# Reshaping a minibinder against an EthD family reductase

The target was an EthD family reductase from Pseudomonadota, or possibly one domain of that protein. The site lay along a helix running from A79 to T90, with D77 just before it. After the helix came a loop, T91 to P94, and then the acidic pair D95 and E96. Helical residues P38 and Y39 and loop residues Q41 and G42 completed the surface.

Target sequence: MADKTYWKILLLMKRKPGTTMAQFEDYYENHHVPLCRPYMQGIARYFRRYLTPQPHAESGTCEELPYDVISEMWFEDEATFQGTLGYITTTVMPDEVVQDELKFFHRPTMRIATVVERETDMSV

Starting minibinder, 74 residues: NVPDFKDLSKEELVEEIRRRAEEAKRKGEKFFLVFKYKGKAYYARIEKSGKLVRVYIPEKDENGKAKTFDIELN

A model of the two together, with the target as the first chain:
Amino acid sequence: MADKTYWKILLLMKRKPGTTMAQFEDYYENHHVPLCRPYMQGIARYFRRYLTPQPHAESGTCEELPYDVISEMWFEDEATFQGTLGYITTTVMPDEVVQDELKFFHRPTMRIATVVERETDMSV
Amino acid sequence: NVPDFKDLSKEELVEEIRRRAEEAKRKGEKFFLVFKYKGKAYYARIEKSGKLVRVYIPEKDENGKAKTFDIELN
């Protein structure tokens, strides 16, 4: 049997120009996440995965990545996943959320994705 | 917490949403409700006027906007 199945929404985000990664992470974790909590009903797990560029032998070195963070919303319930996805792709979030995003995100770069996961069993 | 109103008629659903919205208004609280009904999840917010709750259906209209319906508040 496979492990617990989650439906996932990914938010790909870039920090506001002039913001350091340390400032960005501090604001997101300590100000923006708490502000958003009342609007996050039905999310089973919520991650912010901050990205650190690493060198690649062929393509170059530690070039600036197109995104600084991948934020993940995981759902245990498909209906709630579909409803959330429908809402965020069709509707402007509450004004207080949008205004707070403007303080630390580069909002024009923001992207929303869902995933298809394929897993290889590494225990064999 | 995402309530599932599976046992309510459409009329009862509208009344339950209205009741929760009016309670939030009375208490000066934000009203942003996610709920399930008949296998789908919906969002409800009080409109700026304070006179309506807008319910967002997880479907798009021909312009890519969410389909909605409104519930009048007392």
């Amino acid at each position: 049997m496979a492990d617990k199945t989650y439906w996932k929404i990914l938010l790909l985000m870039k920090r506001k120009p002039g913001t350091t990664m340390a400032q960005f992470e501090d604001y997101y974790e300590n100000h923006h996440v708490p502000l958003c909590r009342p609007y996050m009903q039905g999310i089973a797990r919520y991650f912010r995965r901050y990205l650190t560029p690493q060198p690649h032998a062929e393509s170059g070195t530690c070039e600036e990545l197109p995104y600084d963070v991948i934020s993940e919303m995981w759902f245990e319930d498909e209906a709630t996943f579909q409803g959330t996805l429908g809402y965020i792709t069709t509707t402007v979030m509450p004004d207080e959320v949008v205004q707070d995003e403007l303080k630390f995100f580069h909002r024009p770069t923001m992207r929303i994705a869902t995933v298809v996961e394929r897993e290889t069993d590494m225990s064999v | 917490n995402v309530p599932d109103f599976k046992d309510l008629s459409k009329e009862e659903l509208v009344e339950e949403i209205r009741r929760r919205a009016e309670e939030a208004k009375r208490k000066g609280e934000k009203f942003f409700l996610v709920f399930k009904y008949k296998g789908k999840a919906y969002y409800a917010r009080i409109e700026k006027s304070g006179k309506l709750v807008r319910v967002y259906i997880p479907e798009k209209d021909e312009n890519g906007k969410a389909k909605t319906f409104d519930i009048e508040l007392n």

All structures and binding outcomes here are model predictions, and experiments might show something different.

The binder faced the site with a β-sheet. On its first strand, F32 rested against target Y39 and Y87, F32 and V34 made backbone hydrogen bonds to target Q41, and K36 paired with target D77. On the second, Y43 lay on the target helix and R45 reached toward the loop beyond it. Y56 on the third strand and loop residues V2, K30 and K60 made the remaining contacts.

A script chose the replacements, and each variant was built on and compared with the best design so far, called the baseline. Every replacement refers to a binder position.

## Along the target helix

The binder carrying Y56->N/I71->V was predicted to outperform the starting design. Y56, on the third strand, had packed against target Y87 and T91. The smaller asparagine stayed against Y87 and formed a hydrogen bond with T91, a natural pairing of an amide with a threonine. Position 71, on the fourth strand, had no lasting contact with the target before or after. The new hydrogen bond is a plausible source of the gain, although the two replacements were not tested apart. Both were carried into the new baseline.

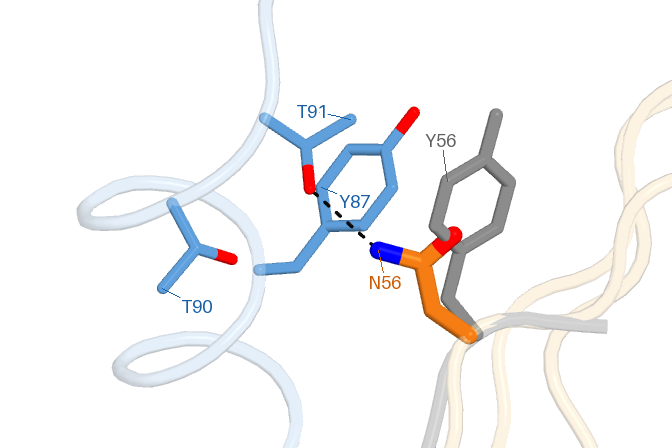
Y56->N beside target Y87, T90 and T91, with the old side chain in gray, the new one in orange and the target's residues in blue. These views use one predicted model apiece and draw its polar contacts as dashes; the description keeps to bonds found in a majority of the models.

Our model estimated that K30->L/Y43->D sharply diminished binding. It could not place this variant reliably on the target, so only the old contacts offer clues. K30 had formed a salt bridge from its loop to target E96, which leucine cannot do. Y43 had covered target G83, T84 and Y87 and hydrogen-bonded to T84. Glycine leaves an exposed patch of helix for a neighboring side chain to cover, and a short, charged aspartate is probably ill suited to that job.

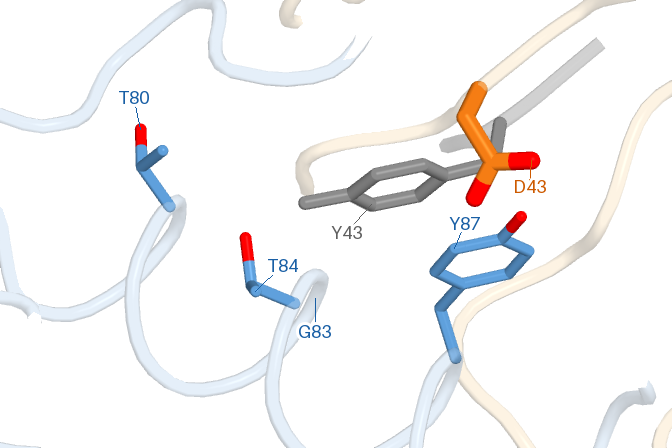
Y43->D with target T80, G83, T84 and Y87.

## Around target Y39 and Q41

In the F32->I/A66->P variant, the predicted bond with the target was far weaker than in the baseline. No dependable binding arrangement emerged. In the baseline, the ring of F32 lay against target Y39, Y87 and P94, while loop residue A66 only grazed T90 and T91. Isoleucine is hydrophobic too, but lacks a flat face to offer those rings, and proline restricts the shape a loop can take. Either could have contributed.

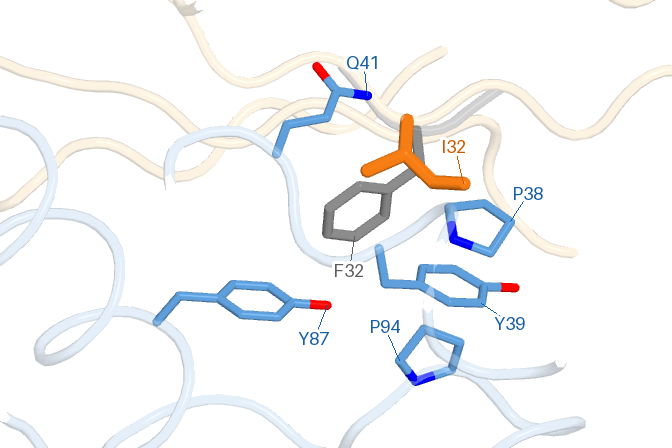
F32->I among target P38, Y39, Q41, Y87 and P94.

With V2->N/K48->I, the binder was expected to fall far short of the baseline. Its position on the target was uncertain. Both residues sat in loops, where V2 had leaned on target Q41 and K48 had formed a salt bridge with D95. The pair of replacements made a small nonpolar contact polar and removed a charge partner, so the loss may have come from either edge of the interface.

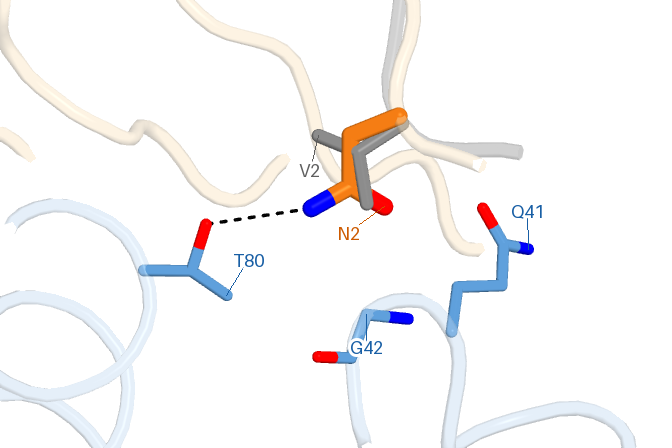
V2->N near target Q41, G42 and T80.

The model estimated that F32->P/L33->F, two neighboring replacements on the first strand, reduced binding. Proline kept the backbone hydrogen bond to target Q41 and touched P38 and Y39, but no longer reached Y87 or P94. Position 33 only brushed Q41 as either leucine or phenylalanine. On the next strand, Y43 lost its hydrogen bond to the backbone of target T84, and R45 lost its bonds to Y87 and the V92 backbone. This suggests that disturbing one strand changed how its neighbor sat on the target.

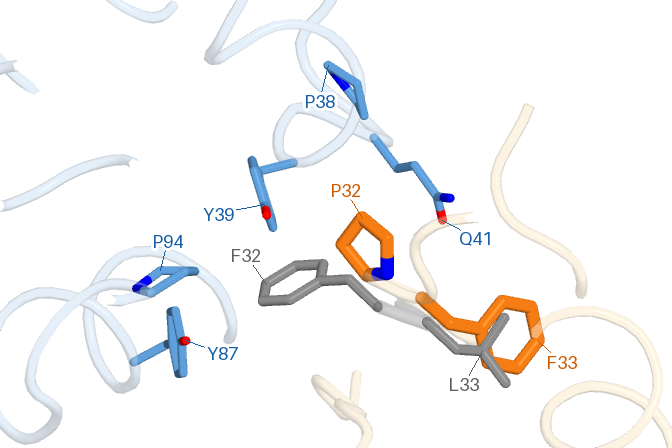
F32->P/L33->F with target P38, Y39, Q41, Y87 and P94.

In the F32->M/A66->S variant, the computed bond with the target was weaker than in the baseline. Methionine preserved the packing on target Y39 and Y87 and the backbone bond to Q41, but gave up P94. Serine, like alanine, hardly met T90 and T91. Binder K30 gained a contact with Y39, yet the variant still came out behind. A flexible methionine may fill this space less completely than a phenyl ring, though an effect of the serine cannot be excluded.

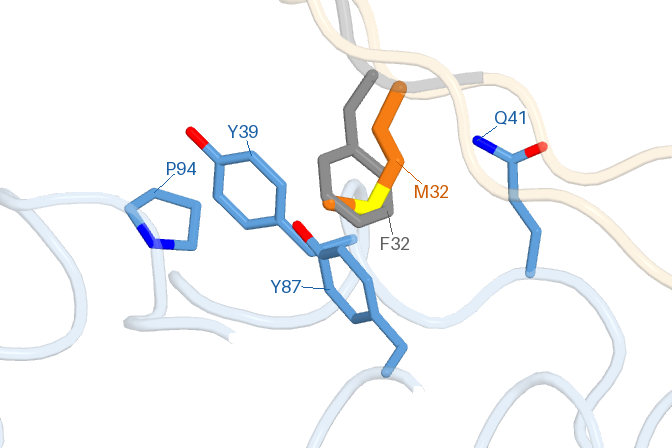
F32->M with target Y39, Q41, Y87 and P94.

The binder carrying F32->W/R45->S was predicted to underperform the baseline. Tryptophan kept all of the phenylalanine's contacts and added a hydrogen bond to the backbone of target Y39. Serine, however, made no lasting contact, whereas the long R45 had hydrogen-bonded to Y87 and the V92 backbone and lain against P94. Losing the arginine is the likelier explanation, which leaves the merit of tryptophan alone unsettled.

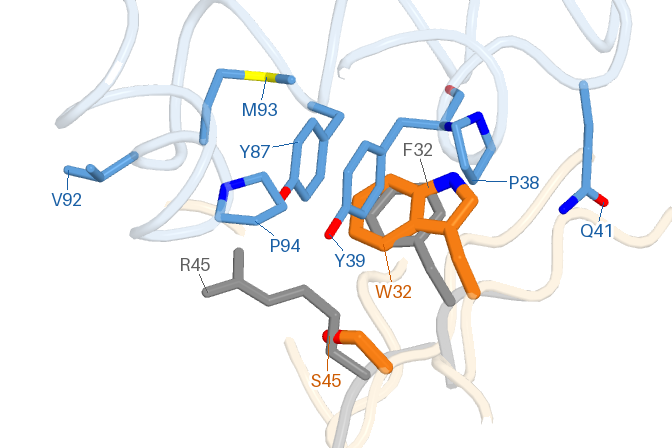
F32->W/R45->S with target P38, Y39, Q41, Y87, V92, M93 and P94.

## The rim of the interface

Our model estimated that A41->L/K48->Y greatly weakened binding. It found no convincing placement for the binder. Binder A41, on the second strand, had been in glancing contact with target A79, T80 and G83, where a leucine might crowd the helix. Tyrosine at 48 also removed the positive charge that had paired with D95. Both variants so far that replaced K48 had fared very poorly, but each carried another replacement.

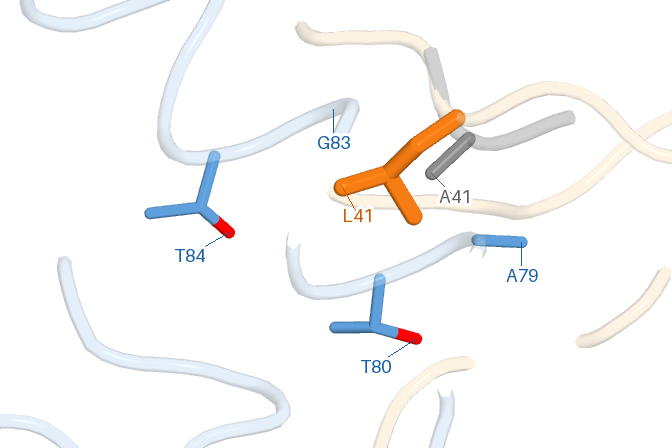
Binder A41->L facing target A79, T80, G83 and T84.

In the V2->H/L33->Y variant, the modelled bond with the target was much weaker than in the baseline. The binding geometry was again unresolved. V2 had packed on target Q41, and L33 had only skimmed it. Larger, more polar rings might have upset this corner or the binder's own fold, but such modest contacts do not explain so large a drop.

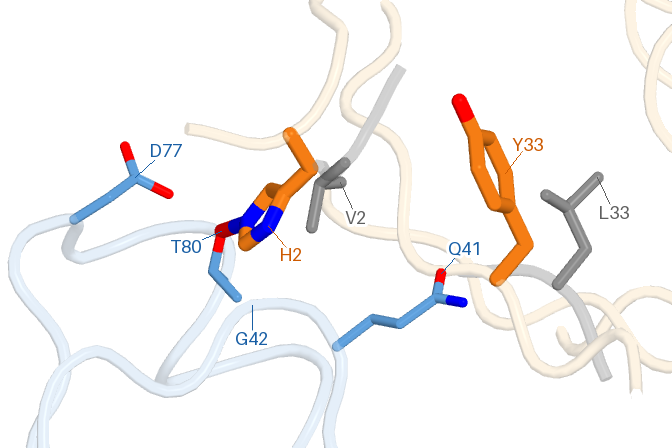
V2->H/L33->Y near target Q41, G42, D77 and T80.

With K30->Q/K36->R, the binder was expected to bind less well than the baseline. Arginine at 36 maintained the salt bridge with target D77 and added a hydrogen bond to T80. Neutral glutamine at 30 lost the salt bridge with E96 and made only faint contact with that residue and Y39. Since position 36 kept its partner, the missing charge at 30 is the more plausible cause.

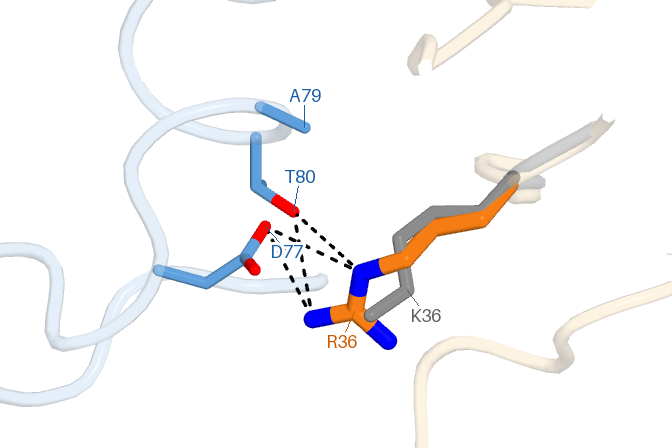
K36->R beside target D77, A79 and T80.

The model estimated that K48->P/A66->Q lowered binding. Glutamine reached farther than alanine, packing on target G86 and T90 and hydrogen-bonding to T90, and binder Y43 gained a bond to the T80 backbone. Proline at 48, though, abandoned the salt bridge with D95, and nearby R45 lost its hold on Y87, V92 and P94. The proline may have reshaped the loop that follows the second strand. The new contacts along the helix apparently did not make up for those lost beyond its end.

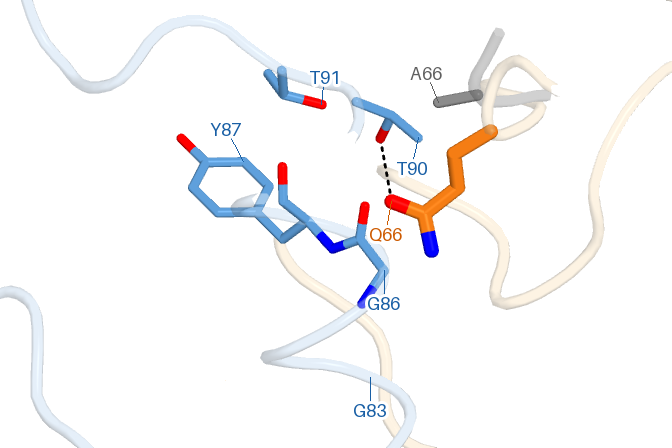
A66->Q with target G83, G86, Y87, T90 and T91.

## The second strand and the surface beneath it

In the K36->N/Y43->D variant, the predicted bond with the target was far weaker than in the baseline. The model offered no trustworthy arrangement of the complex. Asparagine could not replace the charge that K36 had presented to target D77, and aspartate again took the place of the ring covering G83, T84 and Y87. Two steep losses with different accompanying replacements cast suspicion on aspartate at 43, without isolating it.

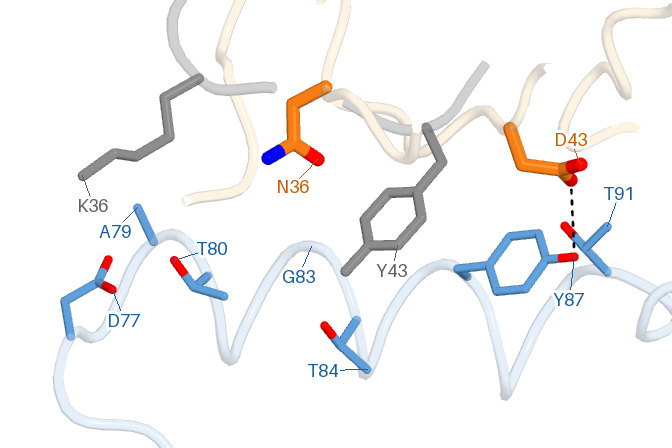
K36->N/Y43->D with target D77, A79, T80, G83, T84, Y87 and T91.

The binder carrying K36->S/Y43->W was predicted to perform far below the baseline. It too could not be positioned with confidence. Serine removed the charge opposite target D77. Tryptophan kept position 43 aromatic, but its wider ring system may not have fitted against the helix where tyrosine had lain. Aromatic character at 43 was not enough in this combination.

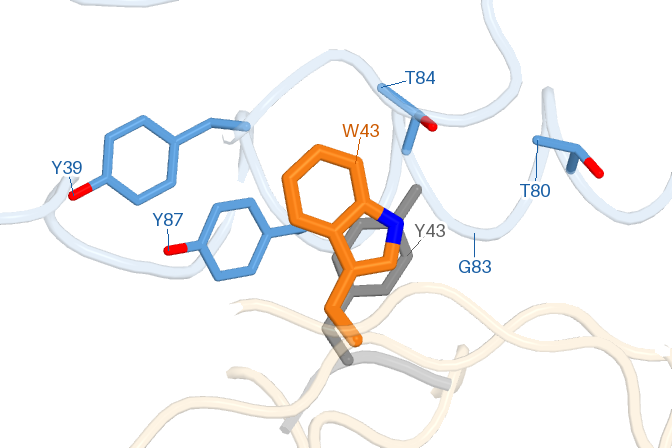
Y43->W with target Y39, T80, G83, T84 and Y87.

Our model estimated that V2->K/R45->I cut binding severely. No reliable complex was obtained. Lysine put a long, charged chain where valine had rested on target Q41. Isoleucine at 45 might still offer a nonpolar surface to P94, but its side chain cannot make arginine's hydrogen bonds to Y87 and the V92 backbone. That reading agrees with the earlier loss seen with serine at 45, although position 2 may share the responsibility.

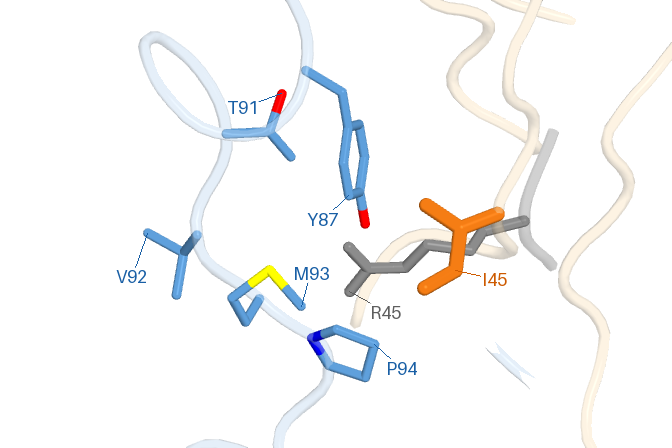
R45->I facing target Y87, T91, V92, M93 and P94.

In the K38->R/Y43->L variant, the computed bond with the target was far stronger than in the baseline. Leucine still covered target G83, T84 and Y87, despite giving up the hydrogen bonds to T84, and binder A41 now packed against T80. Binder position 38, in a loop, had no persistent contact with the target as either lysine or arginine. Nonpolar coverage of the helix therefore seemed to matter more than the tyrosine's hydroxyl, but the contacts do not reveal which replacement produced the gain. Both entered the baseline.

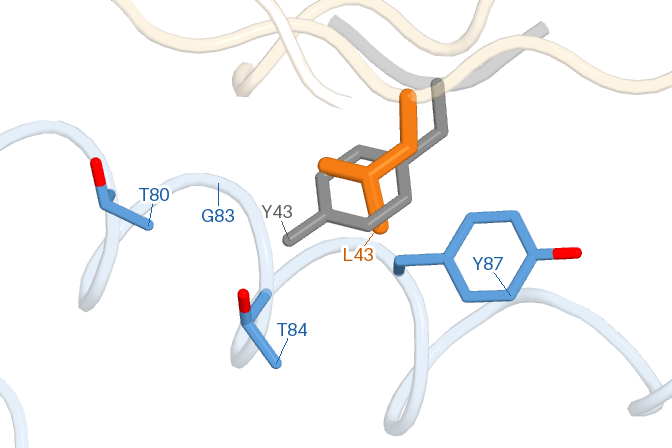
Y43->L over target T80, G83, T84 and Y87.

With L43->Y/I57->F, the binder was expected to outperform that new baseline. The restored tyrosine covered the same target residues and regained a hydrogen bond to T84. Loop position 57 stayed out of steady contact with the target. Elsewhere, binder V2 came against target Q41 and F32 against P94, while binder A41 and A66 lost their packing on T80 and T90. Phenylalanine at 57 may have acted through the binder's own structure, so the result does not establish tyrosine as better than leucine. Both replacements were kept.

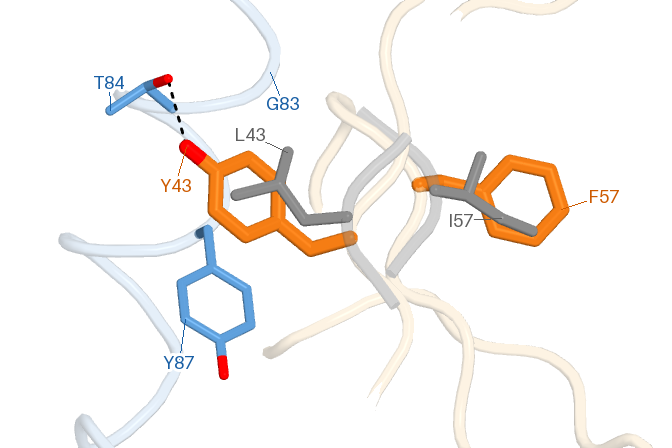
L43->Y/I57->F with target G83, T84 and Y87.

## What the target wants from a binder

That last variant was the best overall, with a confidently modelled interface and much better predicted binding than the starting design. Its net changes were K38->R/Y56->N/I57->F/I71->V. Only N56 was in steady contact with the target, so the contacts leave much of the improvement unexplained.

Final sequence: NVPDFKDLSKEELVEEIRRRAEEAKRKGEKFFLVFKYRGKAYYARIEKSGKLVRVNFPEKDENGKAKTFDVELN

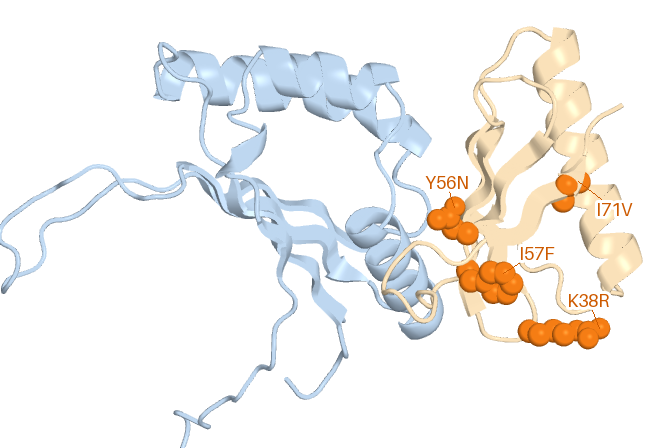
The final complex, with the target in pale blue, the binder in pale orange and the side chains that differ from the start as orange spheres.

Because replacements came in pairs, the preferences at single positions are inferences. The predictions favor a nonpolar center around target Y87, with phenylalanine at binder position 32 also meeting Y39 and P94, and tyrosine or leucine at 43 covering G83 and T84. Around that center, they favor arginine at 45 to reach Y87 and the V92 backbone, asparagine at 56 for T91, and a first strand whose backbone bonds to Q41, with valine at 2 alongside. At the rim, they favor positive side chains at 30, 36 and 48, opposite target E96, D77 and D95.

The predictions argue against aspartate or tryptophan at 43, nonaromatic replacements at 32, added bulk at 33 or 41, and polar residues at 2. They also discourage giving up R45 or a salt bridge at the rim, since variants that did so fared worse even when they gained hydrogen bonds elsewhere.